Q: The target is a DUF2188 domain-containing protein from Alphaproteobacteria, and the binder is an antibody Fv.

Target sequence: MSRDNLYVEPRQDQWQVRSDNQQGDADLEIFDSKEAAVDAAILSAQNSAKRGRRGHVYVEESNGAFHLEREFEPGRI

Starting design: VH: EVKLEESGGGLVQPGRSMKLSCVASGFTITDYDLNWVRQSPEKGLEWIAQIKSKDNKYETYYSDSVKGRFTISRDDSKSSVYLQMKNLRSEDMGIYYCTWGFASKENWGQGTSVTVSS VL: DVVMTQTPLSLPVSLGDQASISCRSSQSVKDPVGNNILHWYLQKPGQSPKLLIHRASNLASGVPDRFSGSGSGTDFTLKISRVEAEDLGVYFCSQNLHYPYTFGGGTKLELK

Co-folded model of the target and the binder:
């Protein structure tokens, strides 16, 4: 079962959402707040689950490491 | 501009107490984890303590060298973080920095000097 | 505790030289998603440390591209392609994955 990973990262004064298969900064989604970025990543991970793939949302901590914020299994809303 | 300013250092006798303060300006500290790091000629840079953000319930972490003697705290309404140091030893001597931010944009204050001498 | 070992302790250079500084950790600093939680700092005389590189290879804002970082797991390298006078000072690596966070002993980049 394949997995889609979404990464919520700070970017200067904004927040970005990056996926495993994105290339370059031009493809990044940018948000004014952490909450908006997390909400967008959750929606994307939920859509992955609707398509039969695991969806994981990771959020960057202050030390630079990521924690798993949410996960969605196929066949779950 | 973002600025961190430590204060409260100075000369102290072994076994006594001292409280350091760090005041942030140009940003709101509520969402950030905050750290104290010290620097001495003998041990170099040494992470001392961390207090987590409000969303992480202000959890605290300490190096073993200070656990039980030092207490980190914060007052988000004053944009301040504190380090209460008790039972000071000669090995606690050094320059103390507060730090904040994410790894991609980490900020350090200018430091406050602590001298432990009898 | 994770021990961070930097080599060399002192690195004498001429301006324009390439410089290379090594940092080795006693345990892996790779987080569960594969990021290396290793940071590089420069401390100039009379100043506090300043972030240069985060997560092994990402330049901090305002850091010129003559700086680069590489490595994974336990072995890391900082390189300067052409040393300038403003690059002189003491370089530190740190790992921020395992409590307590730990720093290397420093590498002094200085003129011959």
């Amino acid at each position: 079962m394949s997995r889609d990973n979404l990464y919520v990262e700070p970017r200067q004064d904004q927040w970005q959402v990056r996926s495993d298969n994105q290339q370059g900064d031009a493809d990044l989604e940018i948000f004014d707040s952490k909450e908006a970025a997390v909400d967008a990543a959750i929606l994307s991970a939920q859509n992955s689950a609707k398509r039969g793939r695991r969806g994981h949302v990771y959020v960057e901590e202050s030390n630079g490491a990521f924690h798993l914020e949410r996960e969605f299994e196929p066949g779950r809303i | 501009e973002v600025k961190l300013e430590e204060s409260g250092g100075g000369l102290v006798q072994p076994g006594r107490s001292m409280k350091l303060s760090c005041v942030a300006s140009g940003f709101t500290i509520t969402d950030y984890d905050l750290n104290w790091v010290r620097q001495s000629p003998e041990k170099g840079l040494e992470w001392i303590a961390q207090i987590k953000s409000k969303d992480n319930k202000y959890e605290t972490y300490y190096s073993d060298s200070v656990k039980g003697r030092f207490t980190i705290s914060r007052d988000d309404s004053k944009s301040s973080v504190y380090l209460q140091m008790k039972n000071l030893r000669s090995e606690d001597m050094g320059i103390y920095y507060c730090t904040w931010g994410f790894a991609s944009k980490e900020n350090w204050g200018q430091g406050t000097s602590v001298t432990v001498s009898s | 505790d994770v021990v961070m070992t930097q080599t060399p302790l002192s690195l004498p250079v001429s301006l324009g030289d390439q410089a290379s500084i090594s940092c080795r950790s006693s345990q892996s600093v790779k987080d569960p998603v594969g990021n290396n939680i290793l940071h590089w700092y420069l401390q100039k005389p009379g100043q506090s440390p300043k972030l240069l590189i985060h997560r092994a290879s990402n330049l901090a804002s305002g850091v010129p591209d003559r700086f680069s970082g590489s490595g994974s797991g336990t072995d890391f390298t900082l390189k300067i392609s052409r040393v300038e006078a403003e690059d002189l000072g003491v370089y530190f690596c740190s790992q921020n994955l395992h409590y307590p966070y730990t720093f290397g002993g420093g590498t002094k980049l200085e003129l011959k």

How does this design sit on the target?

A: Every structure and outcome here is computed, and none comes from an assay. Numbering is sequential along each chain; binder residues are marked VH or VL, and unmarked ones are the target's.

The Fv surrounds the target's S62–N63 turn and its flanking strands. VH D33 and A103 hydrogen-bond to S62, VH F102 lies against P10, W15 and E60 through S62, and VH K105 forms a salt bridge with D13. VL H39 and N96 hydrogen-bond to N63, while VL R55 pairs with E60 and bonds to the G64 backbone. From CDR-L1, VL D31 bonds to the F66 backbone, VL V33 rests on Y58 and F66, and VL I37 covers N63 and A65.

Q: What happens with VH G101K, VH F102K and VL P32V?

A: Predicted affinity is higher, and this candidate becomes the working design. VL P32 had no lasting contact, whereas valine meets Y58 and H67, and neighbouring VL V33 reaches Y7. In CDR-H3, VH K101 only grazes the turn, and VH K102 keeps just P10 from the phenylalanine's broad footprint. VH A103 loses its bond to S62, and VL I37 leaves N63. New nonpolar contact and positive charge near an acidic surface may outweigh these losses, but no mutation is isolated.

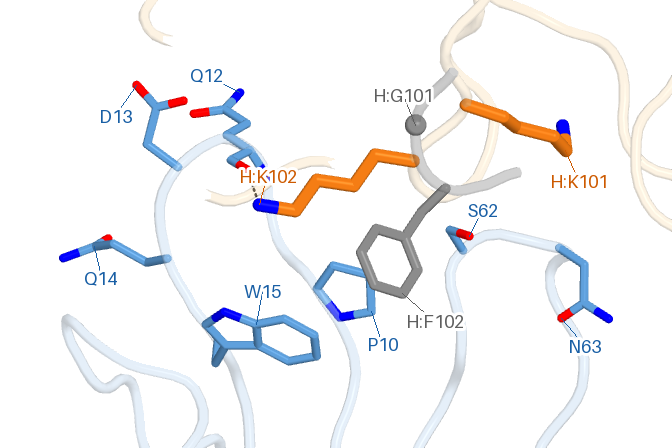
VH F102K and G101K near target P10, W15, S62 and N63, with old side chains gray, new ones orange and target residues blue. Only one of the repeated predictions is pictured each time, with dashes for its possible hydrogen bonds; a bond that most other predictions lack is treated as absent in the text.

Q: And VH D33Q with VL H39N?

A: Computed binding is about unchanged, so the working design stays. VH Q33 still touches S62 but lacks the aspartate's hydrogen bond, and the shorter VL N39 gives up the bond to the N63 backbone. VH A103 regains its backbone bond with S62, which may compensate.

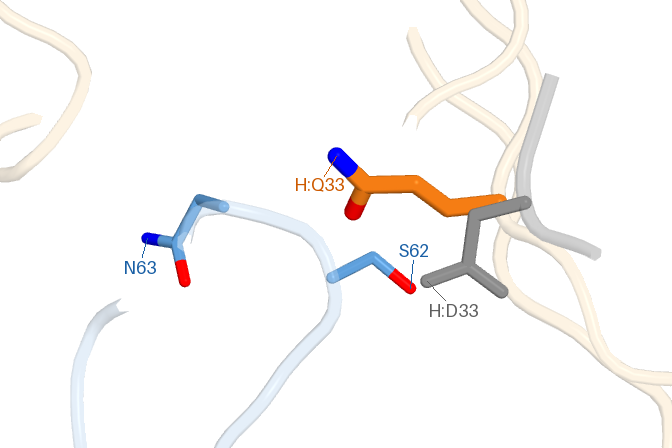
VH D33Q beside target S62 and N63.

Q: How do VL V32A, R55Y and L97P fare?

A: The candidate is predicted to bind far more weakly, and it has no reliable placement on the target. Alanine trims the side chain that met Y58 and H67, tyrosine cannot reproduce the arginine's salt bridge with E60, and proline constrains CDR-L3 where leucine brushed N63 and A65. Any of these could contribute.

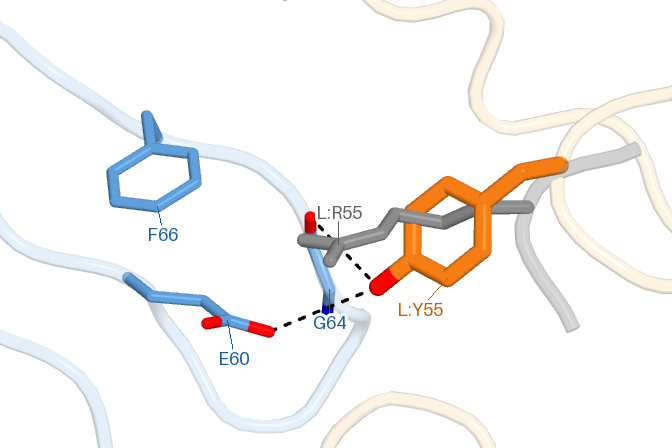
VL R55Y with target E60, G64 and F66.

Q: What about VH N56D and VL L97R?

A: Computed binding goes up, and both mutations enter the working design. In CDR-H2, the hydrogen bond from VH N56 to K34 on the target's helix becomes a salt bridge, although the aspartate also lies near the like-charged E61. VL R97 holds no persistent contact where leucine skimmed N63 and A65. The charge pair is the more visible explanation, but the arginine may also play a part.

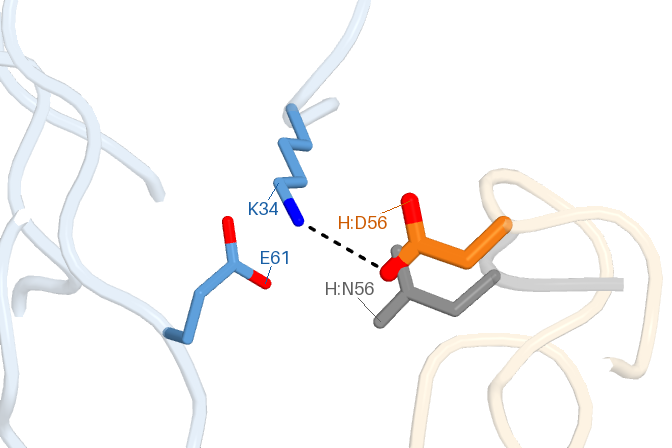
VH N56D with target K34 and E61.

Q: What comes of VL H39T with VL N96A?

A: Predicted affinity stays about level, and neither is carried forward. Threonine drops the histidine's bond to the N63 backbone, and VL R55 sits less closely against G64. VL A96 keeps the hydrogen bond to N63 because it is made by the binder's main chain, which alanine can supply just as well.

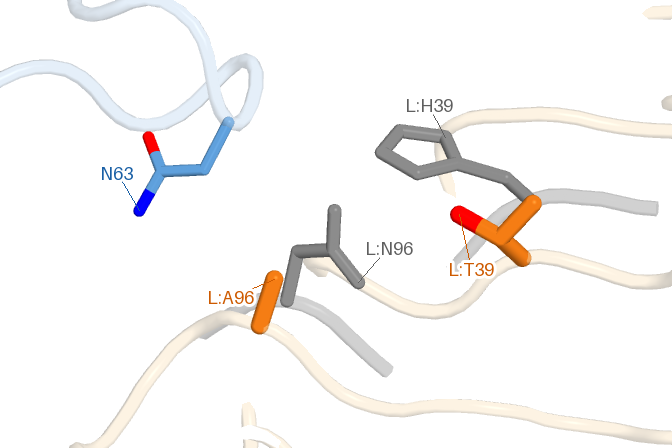
VL N96A and H39T around target N63.

Q: Suppose the mutations are VH K101W, VL D31R and VL N35D.

A: Computed binding falls sharply, with no dependable bound arrangement. VL D31 had touched A65 and bonded to the F66 backbone, and a long, positive arginine is an unlikely substitute. Tryptophan adds bulk where VH K101 skirted the turn, and VL D35 adds charge where asparagine grazed F66. Their separate effects are unknown.

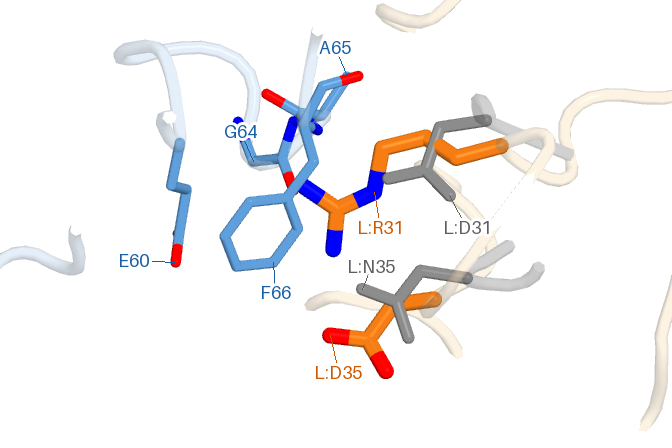
VL D31R and N35D, overlaid on the earlier design's pose, near target E60 and G64 through F66.

Q: How about VH D55T and VL V33T?

A: Predicted affinity is lower. VH T55 rests against K34, which the aspartate only approached, but it carries no complementary charge. VL T33 keeps valine's contacts with Y58 and F66, while VL V32 loses a contact it had with F66. Threonine resembles valine in shape, but its hydroxyl may suit this aromatic patch less well.

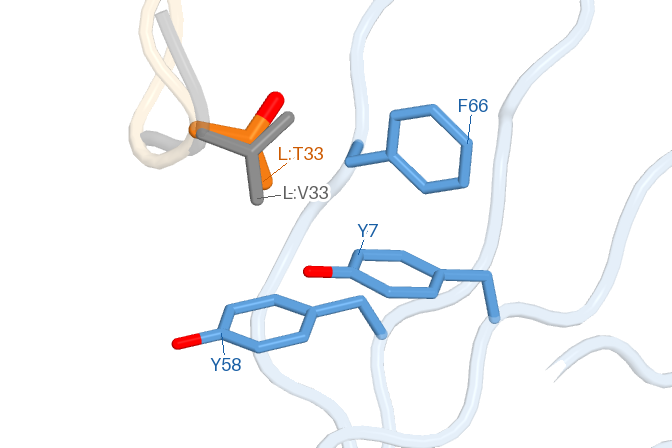
VL V33T with target Y7, Y58 and F66.

Q: What do VH K102L and VL I37M do?

A: This candidate is predicted to bind much more weakly. In the working design VH K102 reaches both P10 and W15; leucine keeps only P10 and removes a charge. Methionine extends the VL I37 contact from A65 to G64. VL N96 gains a bond to the N63 backbone, but VL H39 loses its own, and a salt bridge between VH K52 and E61 disappears. The disturbance thus appears to spread around the turn.

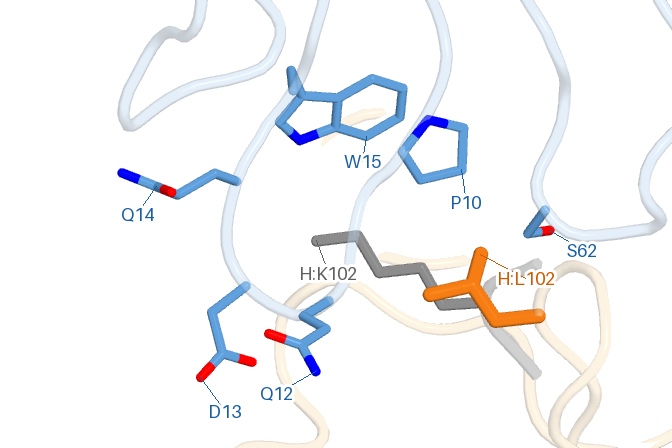
VH K102L near target P10, Q12 through W15, and S62.

Q: And VH D33N together with VL I37T?

A: Predicted affinity is far lower, and how the Fv sits becomes uncertain. VH D33 had bonded to S62, though close to the like-charged E61, and VL I37 had covered A65. Glutamine was tolerated at VH 33 earlier, which casts some suspicion on the smaller, more polar VL T37, but asparagine could behave differently.

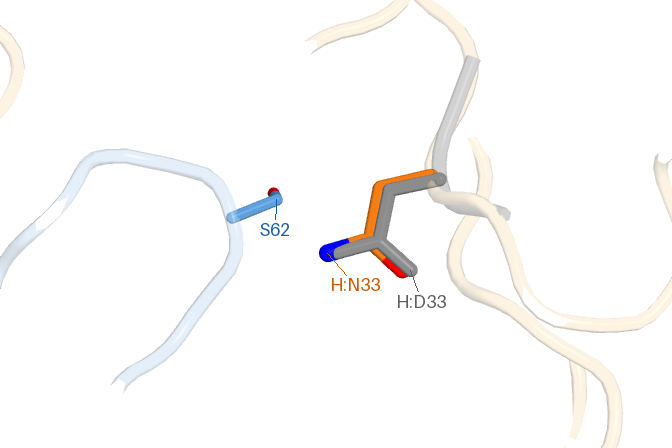
VH D33N, overlaid on the earlier design's pose, beside target S62.

Q: What is the result of VL I37F and VL H54Y?

A: Computed binding goes down steeply. Phenylalanine touches G64 as well as A65, while tyrosine at framework position VL 54 loses the histidine's faint contact with E60 and G64. Across the interface, VH K52 trades its E61 salt bridge for a hydrogen bond to S62, and VH D55 engages W15. The larger rings may be shifting the whole Fv.

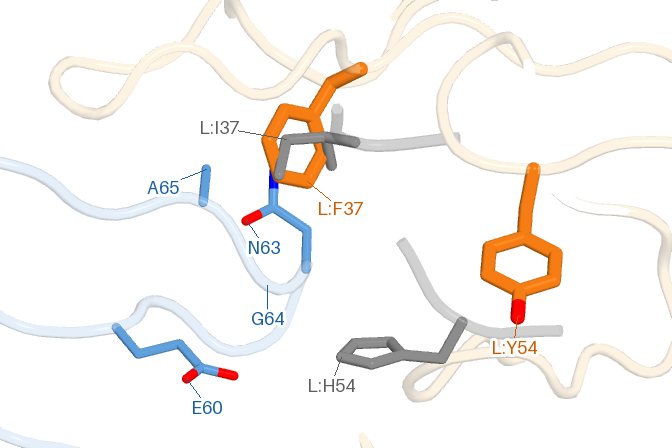
VL I37F and H54Y near target E60 and N63 through A65.

Q: How does VH D55Q with VH A103T compare?

A: The pair is predicted to bind more weakly. Glutamine settles against K34 and E35, threonine meets P10 more fully than alanine did, and VH K102 gains a bond to the Q12 backbone. These added contacts do not explain the decline; losing the negative charge near K34 might.

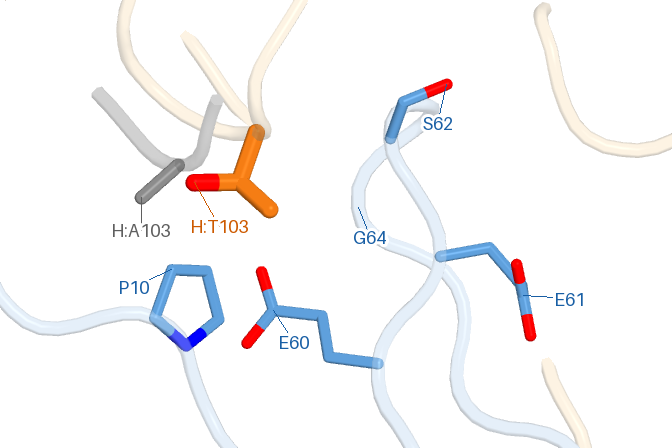
VH A103T with target P10, E60 through S62, and G64.

Q: What about VH Q50S, D55N and K105R?

A: Predicted affinity is lower. Serine loses the glutamine's light touch on S62, and VH N55 lies against K34. VH R105 only brushes Q12 and D13, where the lysine no longer had a stable contact. VH K102 and A103 gain bonds to the backbones of Q12 and S62. Asparagine nearly matches aspartate in shape, so charge is again a suspect, though the other mutations cloud the comparison.

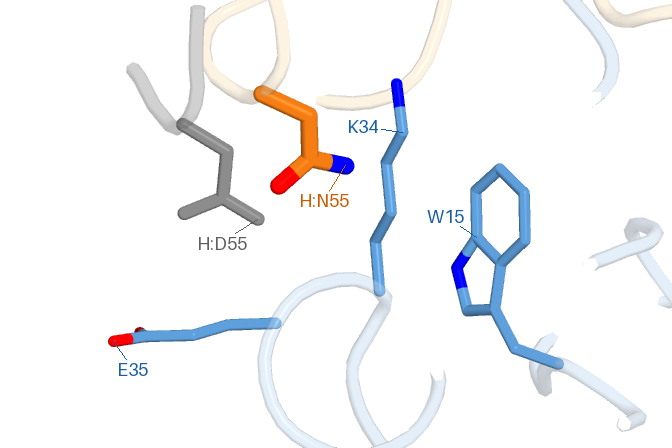
VH D55N with target W15, K34 and E35.

Q: And VH D55S paired with VL Y101E?

A: Computed binding goes down. Serine contacts K34, as the other neutral replacements did. In CDR-L3, glutamate gives up the tyrosine's slight contact with N63, although VL N96 moves against that residue. Adding an acid near an already acidic stretch of the target may be a further cost.

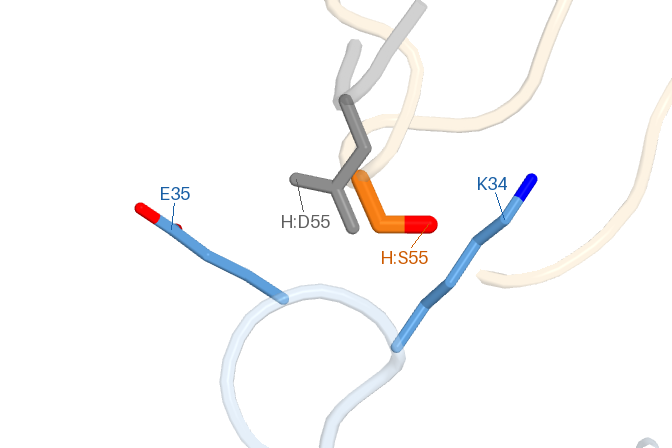
VH D55S beside target K34 and E35.

Q: What follows from VL H39G, R55F and Y101R?

A: Predicted affinity is much lower, and no trustworthy complex emerges. Glycine removes the side chain bonded to N63, arginine replaces the ring near it, and phenylalanine can supply neither the E60 salt bridge nor the bond to G64. Both candidates with a ring in place of VL R55 fare this way, which suggests the arginine is an anchor without proving it.

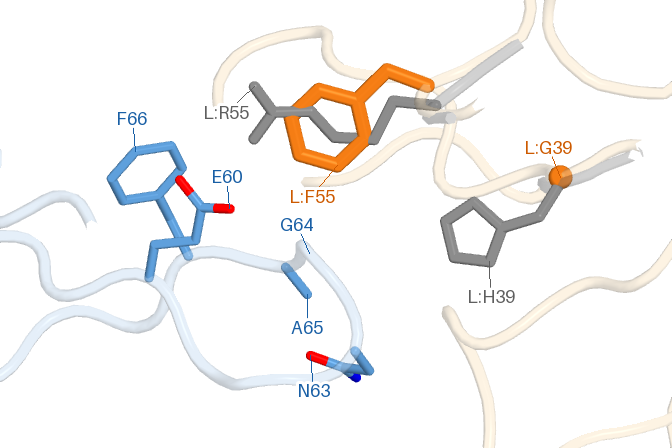
VL R55F and H39G, overlaid on the earlier design's pose, near target E60 and N63 through F66.

Q: How do VH Y32N, VH A103V and VL I37P turn out?

A: The candidate is predicted to bind more weakly. VH N32 loses the tyrosine's marginal contact with D13, valine leans on P10, and proline touches G64 along with A65. New bonds form to the K34 and Q12 backbones, but VH K102 leaves W15 and VL R55 loses its bond to G64. Proline may reshape CDR-L1 enough to disturb that arginine.

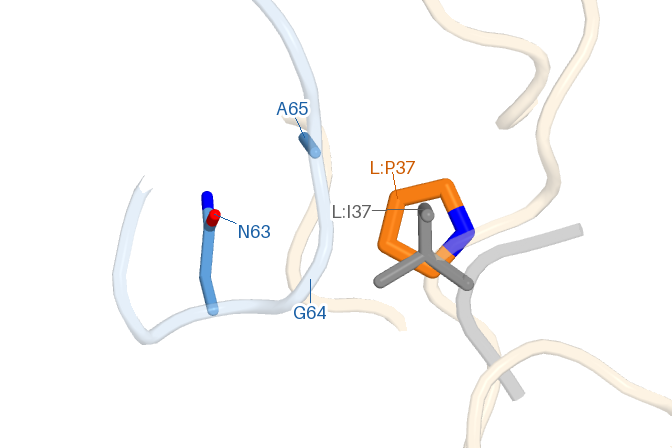
VL I37P with target N63, G64 and A65.

Q: What if VH K102F and VL V32P restore the starting residues?

A: Predicted affinity is lower. Phenylalanine touches Q12 in addition to P10 and W15, but proline only skims Y58 and F66, where valine lay against both and H67. At least one of the earlier mutations therefore seems to earn its place, through the valine's fit or the lysine's charge.

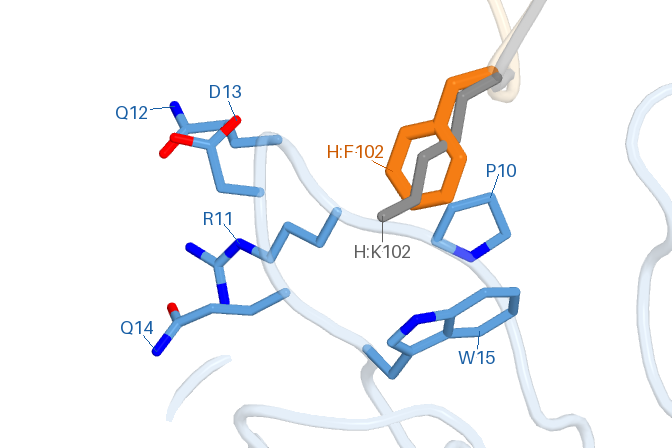
VH K102F with target P10 through W15.

Q: And VL H39T with VL Y101W?

A: Computed binding goes up, and this becomes the working design. The larger tryptophan ring lies against N63, which tyrosine hardly reached. Threonine again forfeits the bond to the N63 backbone, VH K102 leaves W15, and VL R55 eases away from G64 while keeping its hydrogen bond. VL H39T made little difference alongside VL N96A, so tryptophan is the likelier source of the gain, though the two may cooperate.

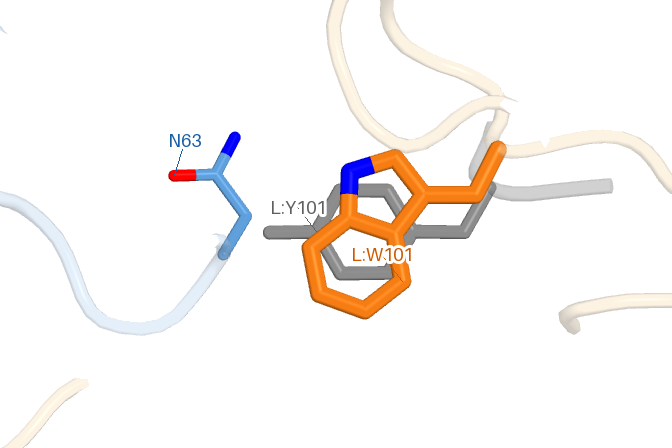
VL Y101W beside target N63.

Q: Which design comes out best overall?

A: That one, carrying VH N56D, G101K and F102K with VL P32V, H39T, L97R and Y101W. Its predicted affinity is far higher than the starting design's, and confidence in the modelled interface is moderate.

Final design: VH: EVKLEESGGGLVQPGRSMKLSCVASGFTITDYDLNWVRQSPEKGLEWIAQIKSKDDKYETYYSDSVKGRFTISRDDSKSSVYLQMKNLRSEDMGIYYCTWKKASKENWGQGTSVTVSS VL: DVVMTQTPLSLPVSLGDQASISCRSSQSVKDVVGNNILTWYLQKPGQSPKLLIHRASNLASGVPDRFSGSGSGTDFTLKISRVEAEDLGVYFCSQNRHYPWTFGGGTKLELK

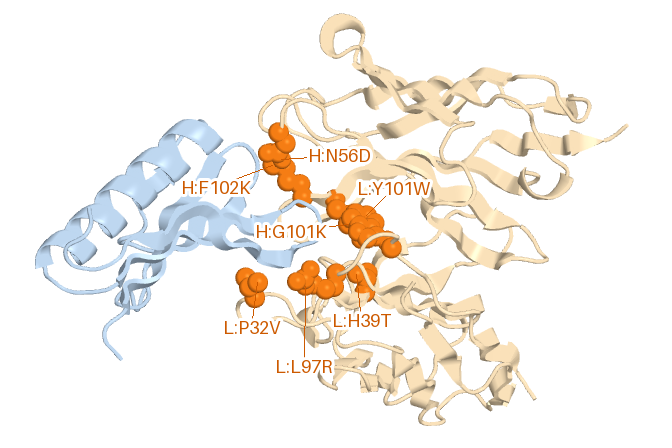
The whole final complex, with the target pale blue, the binder pale orange and side chains that differ from the start as orange spheres.

Q: So what does this target want from a binder?

A: The predictions favor a close fit around the S62–N63 turn: a polar partner for S62 at VH 33, a backbone bond from VL 96, and tryptophan at VL 101 against N63. Along the strands, they favor valines at VL 32 and 33 on Y58 and F66, isoleucine at VL 37 on A65, and aspartate at VL 31 for the F66 backbone. Charges do well when matched, with arginine at VL 55 for E60 and aspartates at VH 55 and 56 near K34. At P10, lysine is favored at VH 102 and alanine at VH 103.

Because the mutations came in groups, these preferences are inferences. Computed binding is lower in every candidate that neutralizes VH D55 or replaces VL I37 or R55, so those changes are the ones to avoid, even when they add contacts.